The target is a bacterial DUF3124 domain-containing protein.

Target sequence: MKLYPYILAIAVIFLASCQSTNISPKSQPDSIQATPVQKIVTLDKNFKIASGQTIYVPVYSHIYHHNKQEIFELAVTLSIRNTDLTNPIVITSVRYYNSEGKLIKQYLERPIQLDALASTDFFINRNDTSGGLGANFIVEWVAQTEISEPIVEAVMIGTDFQQGISFISPGRAIKSQNNDKRSSLK

Starting minibinder: QDAYDLYQEFLRVADENRGKGNAADVALFRRMREEDPELFEAFVEFMSQLASVYGDGFDEAYAAFEAAQ

Here is the predicted structure of the unmutated complex.
């Protein structure tokens, strides 16, 4: 009894099955659009705020290389992640400030709902150096329930011909939900 | 235009006038109220909830506006 023909035939069948494996070239765009890019919500008197934060995220549009006259440009990706397993949050503001504290860009036209475990992101091109070394995002969110604290962070990426650099800047809450606190900071 | 649009305008004016007291905010609130009183009332209610979370200077600016009326 010759065992080689059966082993070879089985291997061919598995290879044919592997060749039918989908290289899903469309999955990336479809998965990005599986949830609307922005879930718009209305914040009116029926929306009862139970929690929220203002989060500061340090950002670098560039860094110094050998000296202050030589810069290394960085692309920036800000991510906002709802870590709650059950409840949504609403992003009310995403603002980008330069090193002098001047507003460069306001990213939201409408409030955005992030469902449980959902995330969203914002991008600054590598060639946009208007922020500087002391730039930041200010991210503001609210929720109608107690929630697990969101994760907000920026990734800076720079490449040249020979090398690449990337690093993460974690956001820090600078104001957090407190009961009926009505004092303000200006 | 809705209350969120007024919120975004308030943030823009606050950014432009940071450290300069509330005069620009008071002028903004007068304009908002004159242009659409119902919308301004909705904006104030929205900001009252939001200020309880952020403390973004709305309460002080609104108190100054009320005192100037």
């Amino acid at each position: 009894m010759k065992l080689y023909p059966y082993i070879l035939a089985i291997a061919v069948i598995f290879l044919a099955s592997c060749q039918s494996t989908n290289i899903s070239p469309k999955s990336q765009p479809d998965s990005i659009q599986a949830t609307p890019v922005q879930k718009i919500v209305t914040l009116d008197k029926n929306f009862k705020i139970a929690s929220g934060q203002t989060i500061y995220v340090p950002v670098y549009s560039h860094i110094y290389h050998h000296n202050k006259q030589e810069i290394f440009e960085l692309a920036v990706t800000l991510s906002i992640r709802n870590t709650d397993l059950t409840n949504p949050i609403v992003i009310t503001s995403v603002r980008y400030y330069n090193s002098e504290g001047k507003l460069i860009k306001q990213y939201l036209e409408r409030p955005i709902q992030l469902d449980a475990l959902a995330s969203t992101d914002f991008f600054i091109n590598r060639n946009d150096t208007s922020g500087g070394l002391g730039a930041n995002f200010i991210v503001e969110w609210v929720a109608q329930t107690e929630i697990s604290e969101p994760i907000v962070e920026a990734v800076m990426i720079g490449t040249d011909f020979q090398q690449g650099i990337s690093f993460i800047s974690p956001g820090r809450a600078i104001k957090s939900q407190n009961n009926d606190k009505r004092s303000s900071l200006k | 235009q809705d209350a969120y649009d007024l919120y975004q305008e308030f943030l823009r004016v606050a950014d432009e006038n940071r450290g300069k007291g509330n005069a620009a905010d008071v002028a903004l609130f007068r304009r908002m109220r004159e242009e659409d009183p119902e919308l301004f009332e909705a904006f104030v209610e929205f900001m009252s909830q939001l200020a309880s979370v952020y403390g973004d200077g709305f309460d002080e600016a609104y108190a100054a506006f009320e005192a100037a009326q």

Every structure and every effect on binding described here is predicted by computation, not measured.

## Mutant 1: R18I, G55D

Problem: Binder loop residues R18 and G55 hydrogen-bond to the target's G101 backbone and K175, respectively. What do R18I and G55D do?

Solution: Predicted affinity falls, so the starting design remains the baseline. I18 has no lasting contact, and D55 only grazes target K175. Either lost hydrogen bond could be responsible.

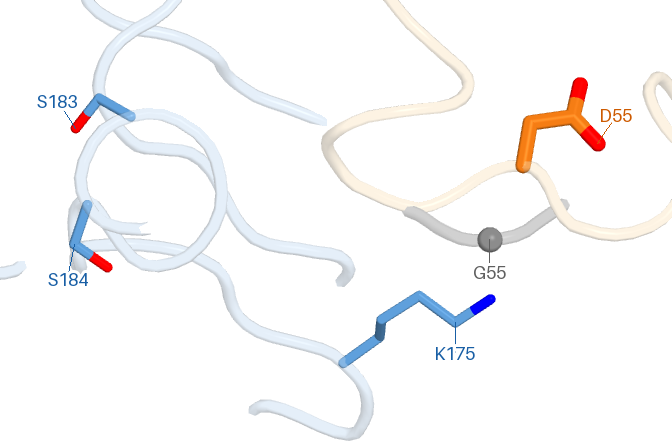
G55D near target K175, with the old side chain gray, the new one orange and target residues blue. Dashes in these pictures mark polar contacts in a single prediction; the description keeps to bonds found in a majority of the models.

## Mutant 2: Y54Q, D56T

Problem: In a binder loop, Y54 rests against target T54 and E140 and hydrogen-bonds to T92 and K175, while D56 has no stable partner. How do Y54Q and D56T fare?

Solution: The mutant outperforms the baseline in silico and takes its place. The binder shifts, with Q54 meeting target Q53 and hydrogen-bonding to target T54, and T56 brushing Q177. Flexible glutamine may suit this polar patch, though either replacement could supply the gain.

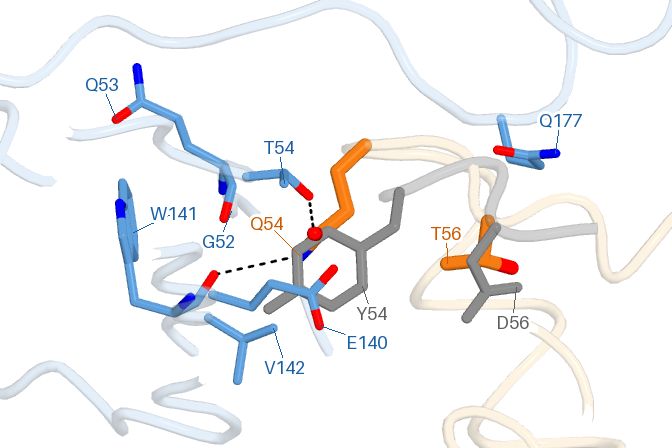
Y54Q and D56T beside target Q53, T54, E140 and Q177.

## Mutant 3: E45R, F58V

Problem: Binder E45, in helix 3, forms a salt bridge with target K48. F58, in helix 4, makes no sustained target contact. What follows from E45R and F58V?

Solution: Predicted affinity falls sharply. Neither new residue engages the target, and the binder moves, separating its L50 from target I49. Arginine may be repelled by K48, or the smaller valine may support the binder's fold less well.

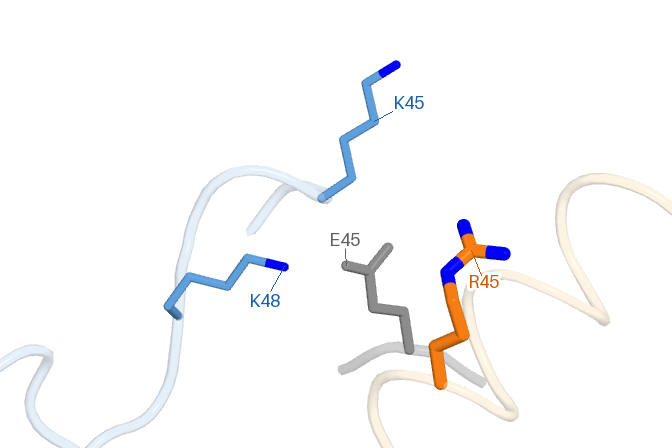
E45R with target K45 and K48.

## Mutant 4: Y4I, G57L

Problem: Y4, in binder helix 1, lies against target L43, T92, R110 and P111 and hydrogen-bonds to the T92 backbone. Binder loop residue G57 has no regular partner. What happens with Y4I and G57L?

Solution: This mutant is expected to be a much weaker binder. I4 touches target V41, L43 and P111 in an altered pose, but its side chain cannot hydrogen-bond. Losing tyrosine's ring and hydroxyl is a plausible cost, although L57, still unengaged, could also strain the loop.

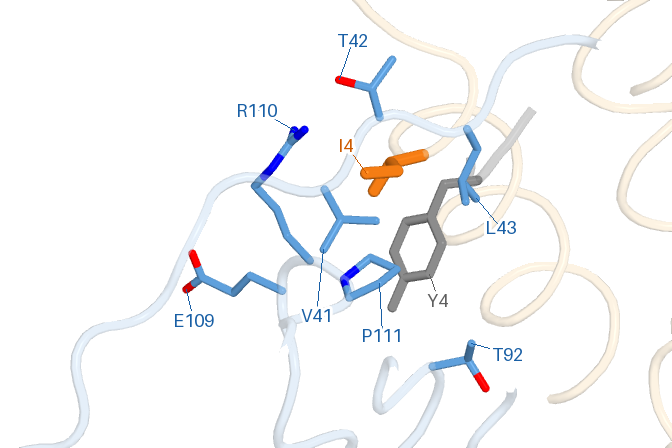
Y4I among target V41, L43, T92, R110 and P111.

## Mutant 5: Q49I, F58L

Problem: Q49, in binder helix 3, hydrogen-bonds to the backbone of target F47 and I49 and leans on K48 and I49. Binder F58 sits outside the interface. Do Q49I and F58L help or hurt?

Solution: By the model, the mutant is far less likely to bind. The pose changes, the isoleucine retains only nonpolar contact with target I49, and L58 stays uninvolved. The missing amide probably matters, though an effect of F58L cannot be excluded.

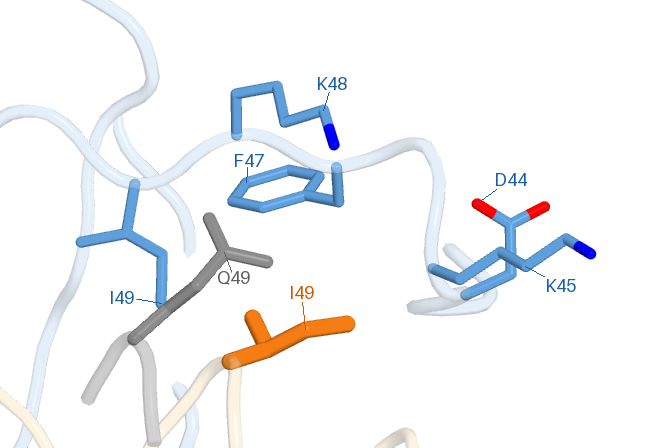
Q49I facing target F47, K48 and I49.

## Mutant 6: Q8I, L50E

Problem: Binder Q8, in helix 1, hydrogen-bonds to target Q106 and the L108 backbone. L50, in helix 3, touches target I49. How does the design respond to Q8I and L50E?

Solution: It underperforms badly in silico. The model cannot place it reliably, so its contacts are unknown. Chemistry suggests that isoleucine forfeits the hydrogen bonds, while glutamate brings a charge to a hydrophobic spot.

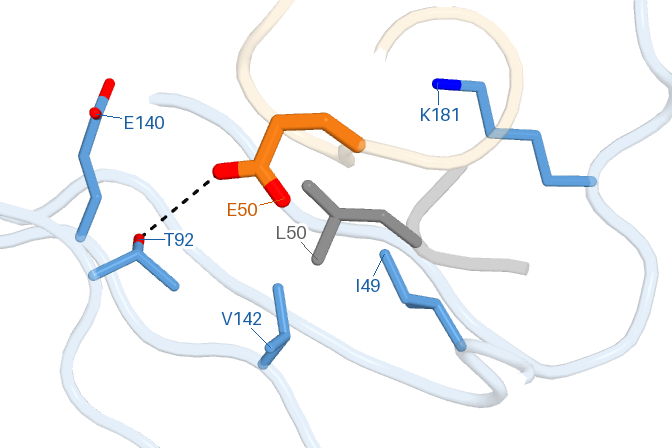
L50E near target I49, T92, E140 and V142.

## Mutant 7: A14R, V53F

Problem: Binder A14, in helix 1, has no persistent target contact. V53, in helix 3, sits against target I49, S51 and G52. What comes of A14R and V53F?

Solution: Predicted affinity rises, and both replacements enter the baseline. F53 keeps valine's partners and adds target A50, Q177 and N179, while R14 finds none. Binder Q54 switches its hydrogen bond from target T54 to T92. The ring's wider reach may help, but its effect is not separated from that of R14.

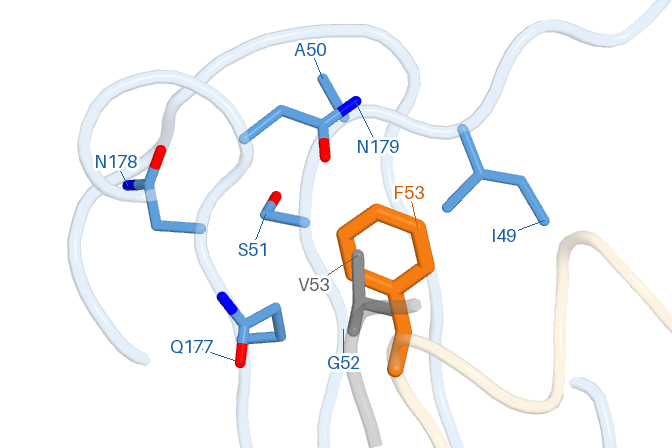
V53F with target I49 through G52, Q177 and N179.

## Mutant 8: Y4E, F53K

Problem: Binder Y4 covers target L43, T92, R110 and P111, and F53 spans target I49 through G52, Q177 and N179. What if Y4E and F53K put charges in their places?

Solution: A far weaker binder is expected, and no trustworthy pose emerges. Charged side chains are probably poor substitutes for rings on these partly nonpolar surfaces.

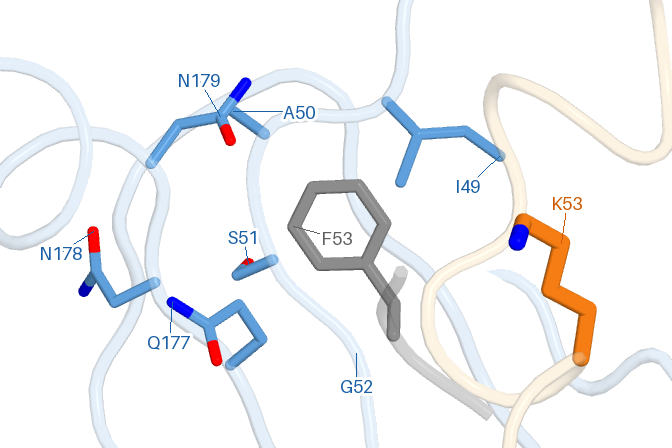
F53K, overlaid on the baseline's pose, near target I49 through G52 and Q177.

## Mutant 9: Y4K, D15M

Problem: Binder D15, in helix 1, pairs with target R95, hydrogen-bonds to Y97 and touches L103. Y4 still occupies its site by target T92 and P111. How do Y4K and D15M compare?

Solution: Predicted affinity falls steeply, and the binder's placement is too uncertain to assign contacts. Lysine may be unwelcome beside target R110, and methionine cannot reproduce the salt bridge to R95.

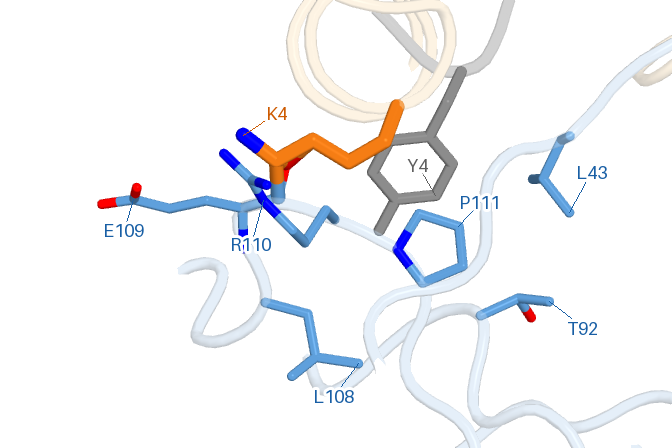
Y4K beside target L43, T92, R110 and P111.

## Mutant 10: F46Y, F53Y

Problem: In binder helix 3, F46 contacts target L43, and F53 lies across target I49 through G52, Q177 and N179. F46Y and F53Y each add a hydroxyl. What is the effect?

Solution: The mutant underperforms by a wide margin in silico. Y46 reaches target L43 and I49, but Y53 keeps only G52 and Q177, and binder Y7 and Q54 lose their hydrogen bonds to target T92. One or both hydroxyls may be costly to bury here.

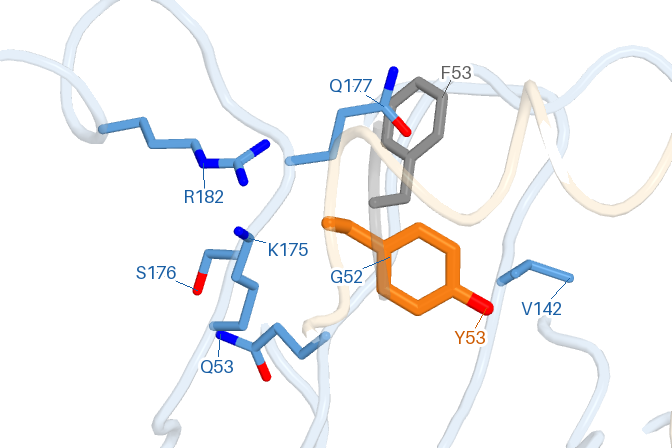
F53Y with target G52, Q53 and Q177.

## Mutant 11: F53V, Q54E

Problem: Next to F53 and its patch around target I49, binder Q54 hydrogen-bonds to target T92 and the W141 backbone and touches E140 and V142. Where do F53V and Q54E lead?

Solution: Predicted affinity is about unchanged, and the baseline stays. V53 holds target I49, S51, G52 and Q177. E54 preserves glutamine's contacts, which may explain why it is tolerated near the like charge of target E140.

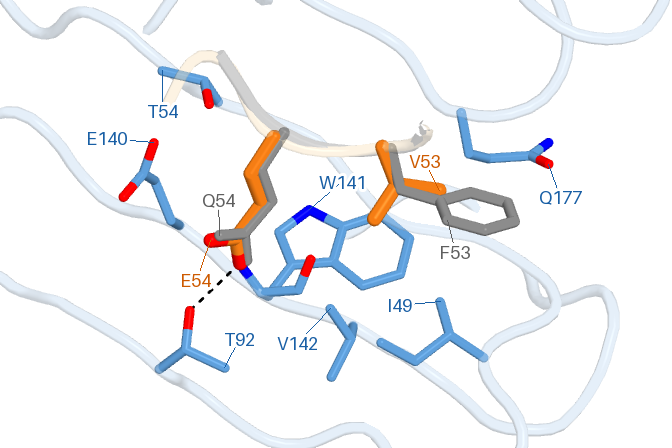
F53V and Q54E among target I49, T92, E140, W141 and V142.

## Mutant 12: Q49T, Q54M

Problem: Binder Q49 hydrogen-bonds to the target backbone at F47 and I49, and Q54 bonds to target T92 and W141. What do Q49T and Q54M change?

Solution: Binding becomes much less likely, by the model. T49 touches target I49, and M54 touches target Q53 and E140, but those hydrogen bonds are gone. Binder Y4 also leaves target L43 and T92. Threonine is probably too short to reach the backbone, and methionine lacks an amide.

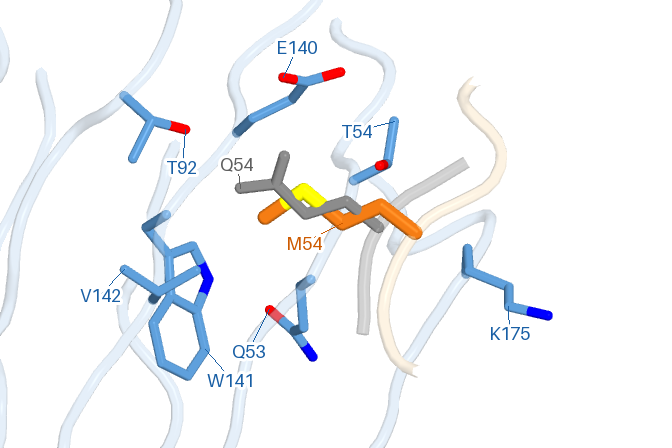
Q54M near target Q53, T92, E140 and W141.

## Mutant 13: A3I, F53V

Problem: Binder A3, in helix 1, lacks a consistent partner, while F53 spreads over target I49 through G52, Q177 and N179. How do A3I and F53V fare together?

Solution: The mutant is expected to be a stronger binder and becomes the baseline. I3 settles against target L43 and D44. V53 touches target I49, S51 and G52 and makes a backbone-to-backbone hydrogen bond with Q177, while Q54 returns to target Q53 and T54. Isoleucine's added nonpolar contact is a plausible benefit, though A3I is not tested alone.

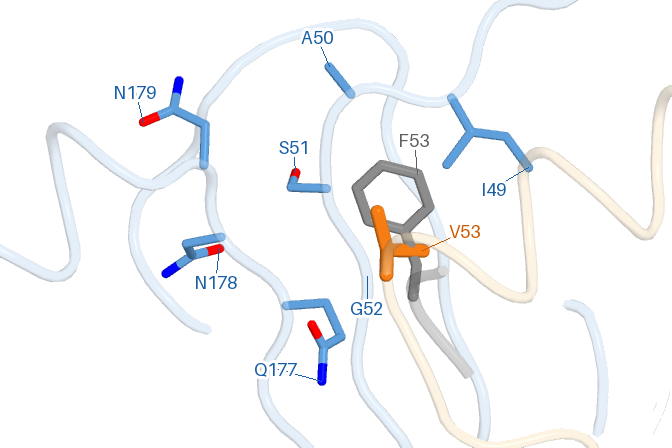
F53V beside target I49, S51, G52 and Q177.

## Mutant 14: Q49E, Q54Y

Problem: Binder Q49 bonds to the backbone of target F47 and I49, while Q54 touches target Q53 and bonds to T54. What results from Q49E and Q54Y?

Solution: The pair underperforms in silico. E49 keeps the bond to target I49 but loses F47, perhaps because a carboxylate cannot donate a hydrogen bond. Y54 touches target G52, Q53, E140, K175 and S176 without bonding to T54. Broader contact apparently does not repay the polar losses.

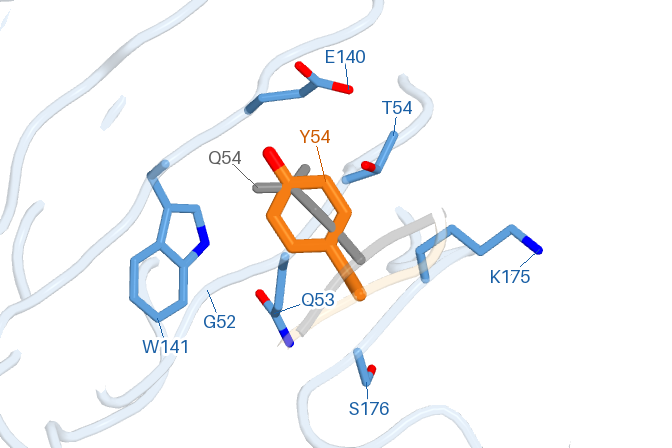
Q54Y among target G52, Q53, T54, E140 and K175.

## Mutant 15: D2N, D5E

Problem: Binder D2, in the opening loop, and D5, in helix 1, form salt bridges with target R110. What happens with D2N and D5E?

Solution: Predicted affinity holds roughly level, and the baseline is kept. Neither new residue maintains target contact, suggesting that these salt bridges contribute little, perhaps because water competes for them.

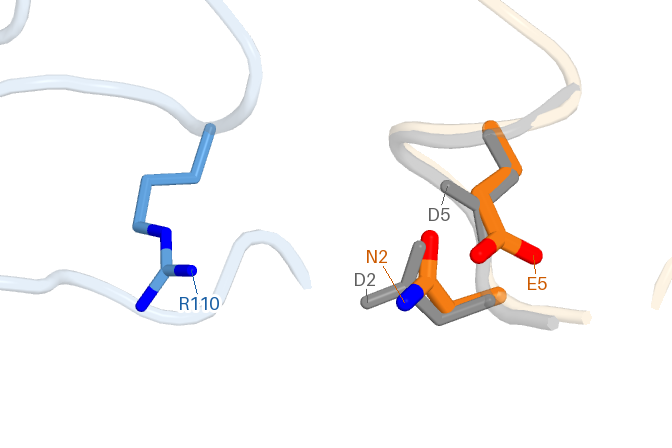
D2N and D5E with target R110.

## What the target wants

The best design is mutant 13, which carries A3I, A14R, Y54Q and D56T relative to the start and far outperforms it in silico.

Final sequence: QDIYDLYQEFLRVRDENRGKGNAADVALFRRMREEDPELFEAFVEFMSQLASVQGTGFDEAYAAFEAAQ

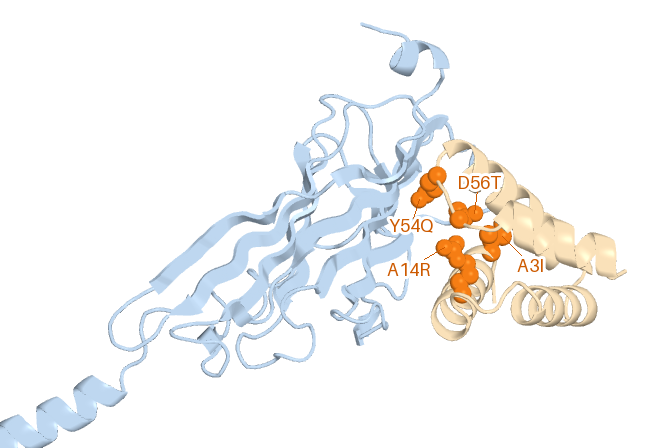
The final complex, with the target pale blue, the binder pale orange and side chains that differ from the start as orange spheres.

The predictions favor an interface built on binder helices 1 and 3, though paired replacements make each position's preference an inference. In helix 1, they favor a hydrophobic residue at 3 against target L43, and tyrosine at 4 to cover P111 and bond to the T92 backbone. Binder Y7 and Q8 supply further hydrogen bonds, and acidic D15 complements target R95 and Y97.

In helix 3, the favored arrangement surrounds target I49 with the binder's nonpolar F46, L50 and valine or phenylalanine at 53, while glutamine at 49 bonds to the target backbone. Glutamine also suits loop position 54, where glutamate appears tolerable.

The predictions disfavor mutants that put charges at 4, 50 or 53, remove the amide at 49, or add hydroxyls at both 46 and 53. Replacing binder F58 also calls for caution, whereas the salt bridges to target R110 appear dispensable.